# Editing a nanobody against a bacterial YdhG-like protein

The surface that this nanobody covered on its target, a bacterial YdhG-like domain-containing protein, was built from strands and the loops beside them. Aromatic and aliphatic side chains formed a hydrophobic patch, bordered by an acidic loop and by loops carrying lysines. No experiments were involved: every structure and every effect on binding described here is a computational prediction.

Target sequence: MPDLDPVFERLAAMLREHAEGLVATRDDADQLYLETSQDPAEFFGAVMRKKAQVAYHLMPVYRDPGLLADLGPALRKRMQGKSCFNFTRVDDDLFAELAVLTARCRAAQDAQPAGR

Starting nanobody sequence: QVQLVESGGGLVQPGGSLRLSCAASGFPRSTQWGYAMGWFRQAPGQGLEAVAAISWEEDSTYYADSVKGRFTISRDNSKNTLYLQMNSLRAEDTAVYYCAAGFGGLDDLLYDADYWGQGTLVTVSS

In silico complex, binder last:
């Protein structure tokens, strides 16, 4: 079985870099969930330790697939569905690309008019 | 903690109807970009099959070809409850039915649900 601890730690740290102004509704060894502080709150993203992999969710990508326009083919192959990326090991190149995407997602979330 | 609790399973004759319910709790309060929800089933000796799914907005649905026209998925977001109306039931609908939920839309749910219920058994037999 792969050791998912470093994968979760790296991905959670990546998502947490964008947590300022967001609310962590789950934050433990298996999950990190971030949503906006608005009422109603909107999901921003989540990291989940699953049985065989770590899932990294970015909700702005679901709302605007255009955020994926520059995504490289290797990272795109890690997607399941429209907004989730799955990993079984640390990959510094893919994680660097994913961090850029996460920052773009945060900028897109901040631009949303729902929060005024 | 997200929890999904199914109910409504049981024994029914071919041609009959059942309504499954799934009570969901522990979801974040988001109302626009919440969870897609759906029903999956597993018959004895078979793999897991997606049966039906519905988006948070209730404007997008999925049905397996084997159930189209007979099953109707719906959700009541005020009660955080998912339903499956199953009409014209057939012996091949016999399975354990699982409620599932996932972040994002139908495509995300259908590829890999984030949360699962315990399942409820539906038996269609004369």
């Amino acid at each position: 079985m792969p050791d998912l601890d470093p994968v979760f730690e790296r991905l959670a740290a990546m998502l947490r870099e964008h947590a300022e102004g967001l609310v962590a509704t789950r934050d433990d060894a298996d999950q990190l969930y971030l949503e906006t502080s608005q009422d109603p709150a909107e999901f921003f993203g989540a990291v989940m330790r699953k049985k065989a992999q770590v899932a990294y969710h970015l909700m702005p990508v679901y709302r605007d697939p255009g955020l994926l326009a520059d995504l490289g083919p290797a990272l795109r192959k890690r997607m399941q569905g429209k907004s989730c990326f799955n990993f079984t090991r640390v990959d510094d190149d893919l994680f660097a690309e994913l961090a850029v995407l996460t920052a773009r997602c945060r900028a897109a979330q901040d631009a949303q008019p729902a929060g005024r | 903690q997200v929890q999904l609790v199914e109910s409504g399973g049981g024994l029914v004759q071919p041609g009959g109807s059942l309504r499954l319910s799934c009570a969901a709790s522990g979801f974040p309060r988001s109302t626009q970009w919440g969870y897609a929800m759906g029903w999956f089933r597993q018959a004895p000796g078979q793999g897991l099959e997606a049966v039906a799914a519905i988006s948070w907005e209730e404007d997008s649905t999925y049905y397996a070809d084997s159930v189209k026209g007979r099953f109707t998925i719906s959700r009541d977001n005020s009660k955080n409850t998912l339903y499956l109306q199953m009409n014209s039931l057939r012996a091949e609908d016999t399975a354990v039915y699982y409620c599932a939920a996932g972040f994002g839309g139908l495509d995300d749910l259908l590829y890999d649900a984030d949360y699962w219920g315990q399942g409820t058994l539906v038996t269609v037999s004369s």

Residues are numbered sequentially along each chain, not by an antibody convention. In the starting model, the binder's CDR1 loop met target residues A41, E42, F43 and R63. Its CDR3 loop placed F103 on the hydrophobic patch and paired aspartates with target K50 and K82. Each round edited the best design so far and was judged against it.

## Round 1: S30K + W33S + G104M

Together, S30K + W33S + G104M lowered predicted affinity. Binder S30 had hydrogen-bonded to the backbone of target A41, W33 had rested against target E42 and R63, and G104 had grazed target M59, Y62 and S83. The variant could not be placed reliably on the target, so its contacts were unknown and no single edit could be blamed. The starting design was kept.

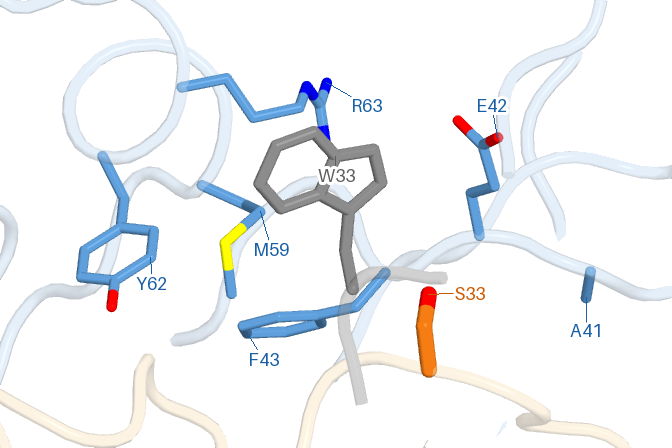
W33S is shown with the old side chain in gray, the new one in orange, and target residues including E42 and R63 in blue. Dashes in these pictures mark polar contacts in a single prediction; only those that persist from model to model count as bonds in the text.

## Round 2: D107R

D107R was predicted to weaken binding and was discarded. Binder D107 had formed a salt bridge with target K82. The new arrangement was uncertain, but arginine probably replaced that attraction with repulsion between positive charges.

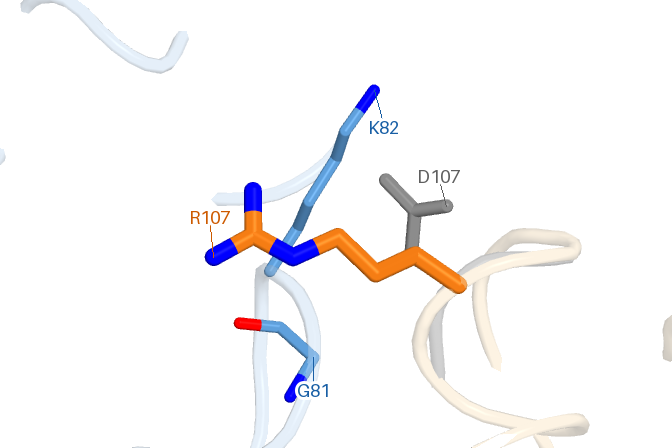
D107R is overlaid on the earlier pose beside target G81 and K82.

## Round 3: G105D

Computed binding went down with G105D, and the edit was dropped. Binder G105 had only brushed target Y62, and the variant had no dependable pose, so contacts did not explain the loss. Glycine may have allowed a loop shape that was harder to adopt with a side chain.

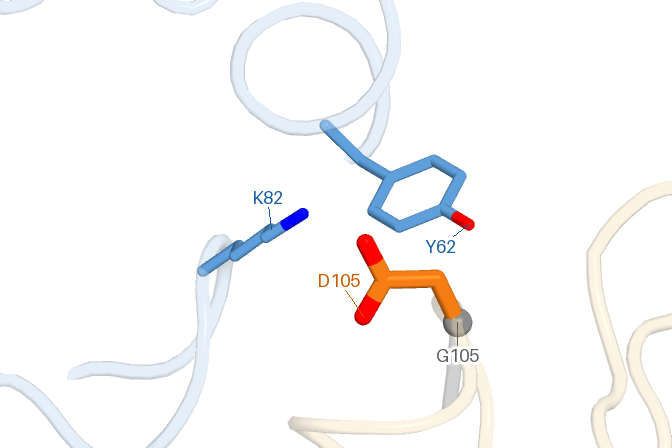
G105D is superimposed on the earlier pose near target Y62 and K82.

## Round 4: S30F + G34Y + Y111T

By the model, S30F + G34Y + Y111T made the nanobody less likely to bind. Large rings replaced binder S30, beside target A41 to F43, and G34, near target F43 and M59. Meanwhile, binder position 111 lost the ring that had lain on target Q80 and G81. Crowding and lost packing were both plausible, but no trustworthy structure distinguished them. The edits were set aside.

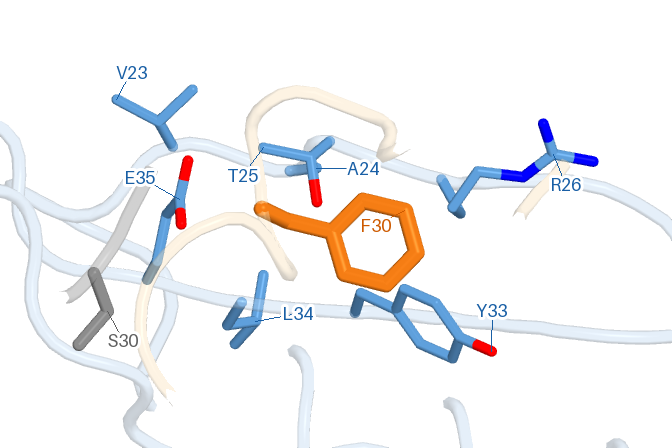
S30F is laid onto the earlier pose with target V23 to R26 and Y33 to E35.

## Round 5: P28R + F103M + A113P

P28R + F103M + A113P was predicted to diminish binding, leaving the starting design in place. Binder F103 had nestled among target Y33, F43, A46, M48 and H57, whereas binder P28 and A113 had made only glancing contact. Flexible methionine may have covered the patch less well than a flat ring, although moving prolines in and out of the loops could also have mattered. The variant's placement was unresolved.

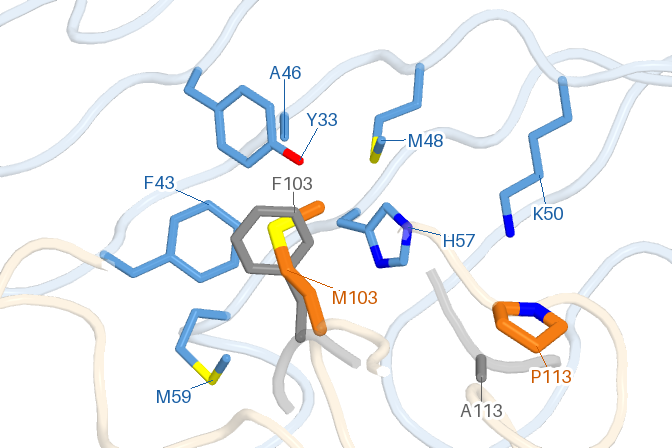
F103M and A113P appear with target residues including Y33, F43, M48, K50 and H57.

## Round 6: S30R + Q32R + W33G

Predicted affinity was higher with S30R + Q32R + W33G, which became the best design so far. Where serine had lain against target E42 and F43, binder R30 formed a salt bridge with target D39. Binder Q32 had scarcely reached target E42, but R32 made a salt bridge to it. Both arginines leaned on target P40, and backbone hydrogen bonds joined R30 to target A41 and R32 to target A41 and F43.

Binder G33 gave up the tryptophan's packing, and D108 lost its packing on target G81, while the unedited T31 gained contacts with target E35 and A41. CDR1 appeared to have settled along the acidic loop, matching both its charge and its backbone. The credit belonged to the three edits as a group.

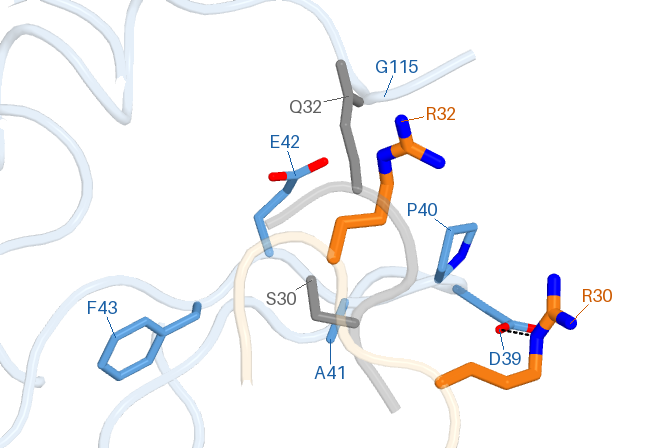
Q32R and S30R are shown with the target stretch from D39 to F43.

## Round 7: G33F

G33F sent computed binding sharply down, so glycine stayed. Binder G33 had lightly touched target F43 and M59, and the variant gave no reliable pose. Although the starting design had accommodated tryptophan here, the rearranged CDR1 may have needed glycine's small size or backbone freedom.

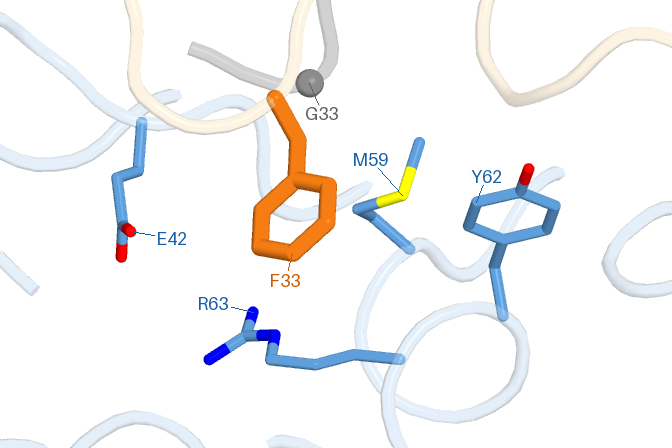
G33F is drawn with target E42, M59, Y62 and R63.

## Round 8: D114T

With D114T, the design was less likely to bind, by the model, and the edit was rejected. Binder D114 had lain against target K50 and formed a salt bridge with it. Threonine's contacts could not be established, but losing the negative charge was a likely cause.

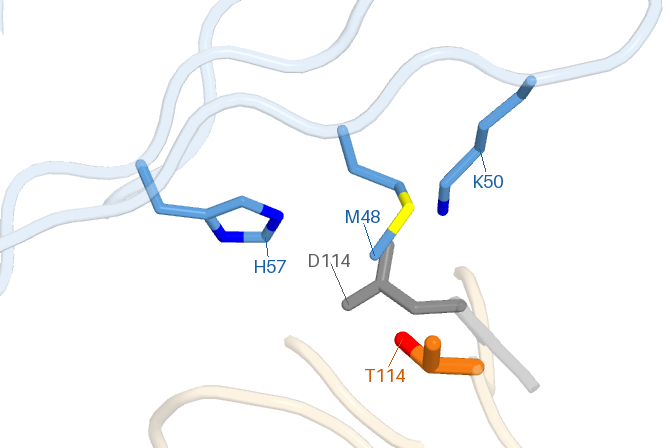
D114T appears beside target M48, K50 and H57.

## Round 9: R32K + D107R

R32K + D107R was predicted to weaken binding greatly and was not kept. Binder R32 had paired with target E42, while D107 had paired with target K82 and by now also hydrogen-bonded to target Y62. No clear pose emerged. The charge reversal had already been unfavorable alone in round 2, so this result could not show whether lysine was an adequate substitute at position 32.

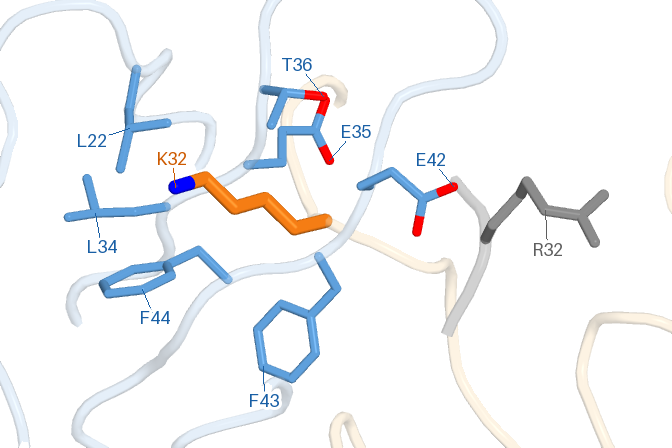
R32K is overlaid on the earlier pose among target residues including E35, E42 and F43.

## Round 10: F103Y + D112I + Y115H

Predicted affinity was far lower for F103Y + D112I + Y115H, and all three were discarded. The edits added a hydroxyl to binder F103 in the hydrophobic patch, removed the D112 charge that had paired with target K50, and shortened Y115, which had hydrogen-bonded to target Q31 and touched M48. Any of these could have contributed, and the new geometry was too uncertain to say more.

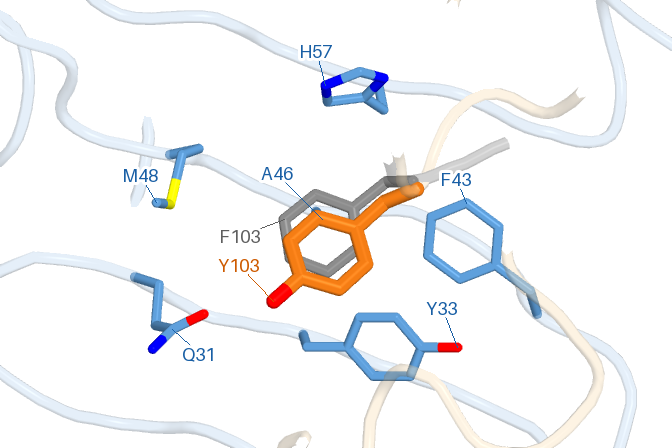
F103Y is superimposed on the earlier pose with target Q31, Y33, F43, A46, M48 and H57.

## Round 11: R32Y + Y111T

R32Y + Y111T left the nanobody much less likely to bind, by the model, and was dropped. Tyrosine lacked the charge with which binder R32 had engaged target E42, and threonine lacked the ring that binder Y111 had laid across target Q80 and G81. With no dependable model of the complex, the two possible costs remained inseparable.

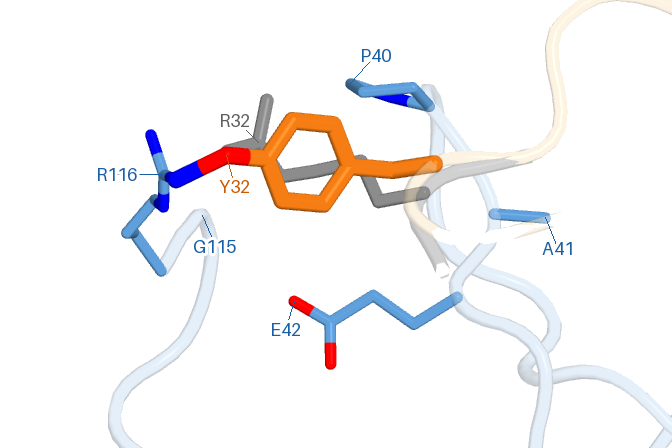
R32Y is shown with target P40, A41, E42, G115 and R116.

## Round 12: Y111H

Computed binding was essentially unchanged by Y111H. Binder Y111 had covered target Q80 and G81, and H111 still rested on G81. A glycine leaves its backbone exposed to a flat ring, which may explain why either side chain served. The best design so far retained tyrosine.

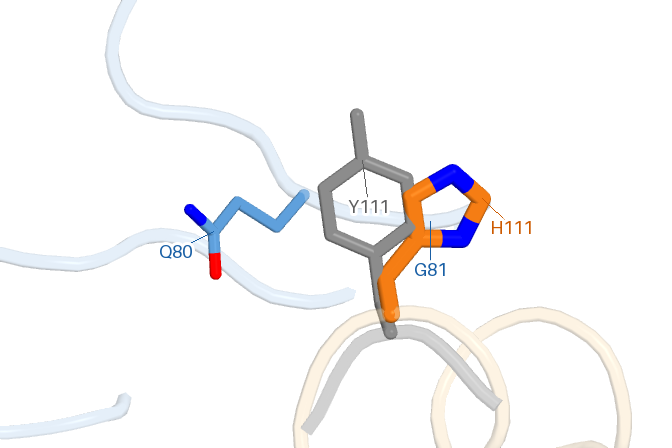
Y111H is drawn beside target Q80 and G81.

## Round 13: D108G + D112E + D114R

D108G + D112E + D114R was predicted to diminish binding severely and was rejected. Binder D108 had hydrogen-bonded to the backbone of target K82 and S83 and to the S83 side chain, while D112 and D114 had flanked target K50. The variant could not be positioned with confidence. Removing the D108 side chain and setting arginine near a lysine seemed likelier causes than lengthening D112, though none was tested alone.

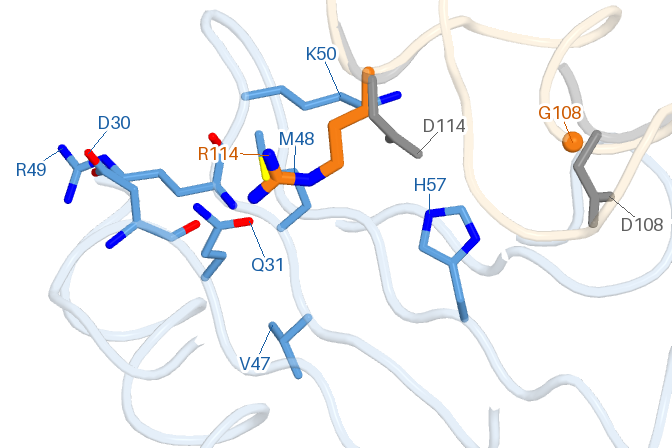
D108G and D114R are laid onto the earlier pose with target residues including Q31, M48, K50 and H57.

## Round 14: Y35F + G105F

Computed binding fell steeply with Y35F + G105F, and neither edit was retained. Binder Y35, which had packed against target Y33, lost its hydroxyl, while G105, at the fringe of target M59 and Y62, gained a ring. The new contacts were undetermined. Together with round 3, this suggested a preference for glycine at position 105, without clearing Y35F.

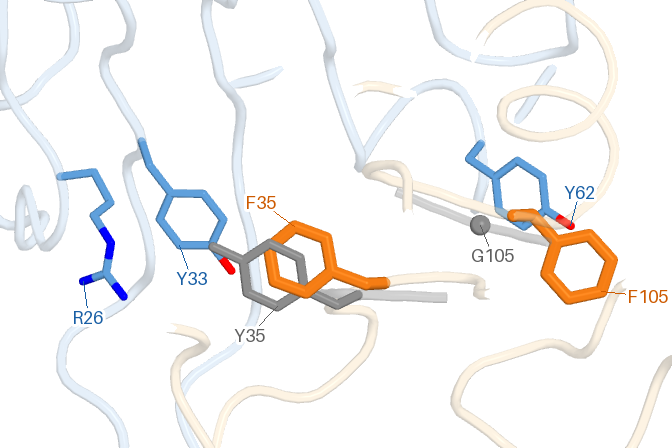
G105F and Y35F appear with target R26, Y33 and Y62.

## Round 15: M37L + L110I

M37L + L110I was predicted to strengthen binding, and both edits were carried forward. Neither binder position touched the target consistently, before or after. Elsewhere, binder T31 gained packing against target E42, and F103 against target R26. These conservative hydrophobic swaps may have adjusted how the nanobody supported its loops, but their own contacts offered no explanation.

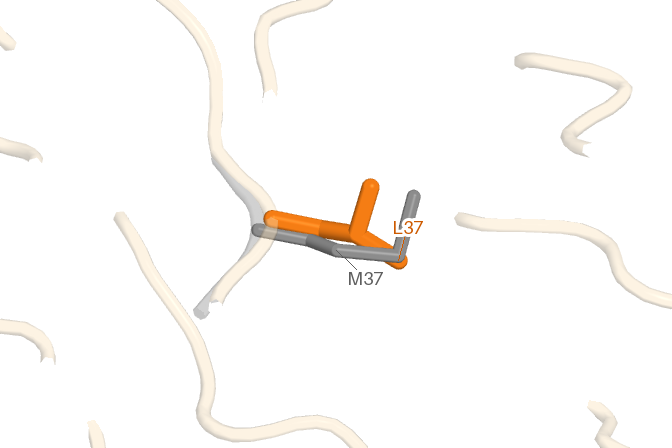
M37L is shown with no target residue close enough to draw.

## Round 16: T31V

T31V raised predicted affinity and was kept. Binder T31 had hydrogen-bonded to target E35 and touched A41, E42 and F43, whereas V31 packed only against A41 and F43. Valine has nearly the shape of threonine, with a methyl in place of the hydroxyl. A better match to those nonpolar neighbors apparently outweighed the lost hydrogen bond.

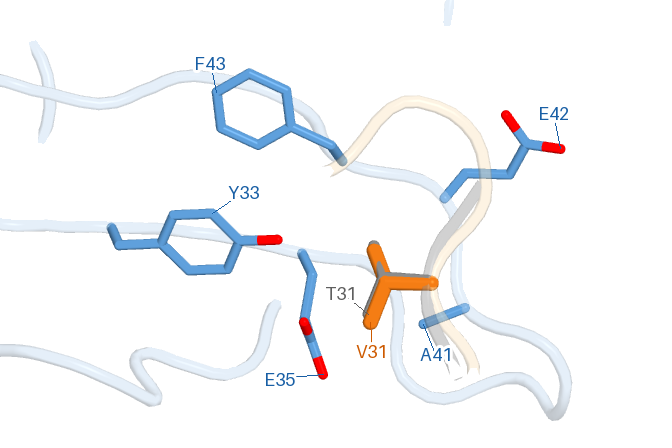
T31V is drawn with target Y33, E35, A41, E42 and F43.

## The resulting design

The best design overall carried S30R + T31V + Q32R + W33G + M37L + L110I. Its predicted affinity was far higher than that of the starting nanobody, although its interface was modelled with only moderate confidence.

Final sequence: QVQLVESGGGLVQPGGSLRLSCAASGFPRRVRGGYALGWFRQAPGQGLEAVAAISWEEDSTYYADSVKGRFTISRDNSKNTLYLQMNSLRAEDTAVYYCAAGFGGLDDLIYDADYWGQGTLVTVSS

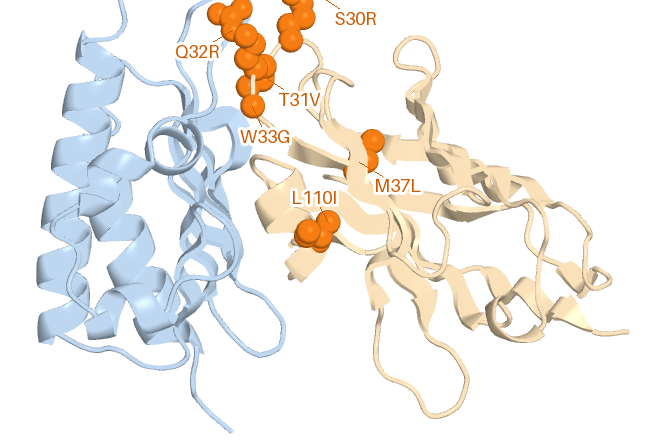
The whole final complex shows the target in pale blue, the binder in pale orange, and side chains that differ from the start as orange spheres.

## What this target wants from a binder

Along the target's acidic loop, the predictions favored arginines at binder positions 30 and 32, facing target D39 and E42, accompanied by glycine at 33. Between the arginines, they preferred nonpolar valine against target A41 and F43. Away from the interface, binder L37 and I110 were favored as a pair.

In CDR3, the favored designs kept F103 on the hydrophobic patch and Y115 beside target Q31 and M48. They also kept aspartates at binder positions 107 and 108 for target K82 and S83, and at 112 and 114 for target K50. Position 111 accepted either tyrosine or histidine over target G81.

The clearest things to avoid, according to the single-edit predictions, were reversing the charge at binder position 107, removing it at 114, replacing G105 with aspartate, and putting a large ring back at 33 once the arginines were present. Replacements of binder F103, D108, D112 and Y115 lowered predicted affinity only in tests that included other edits, so the case for keeping them rested largely on their modelled contacts.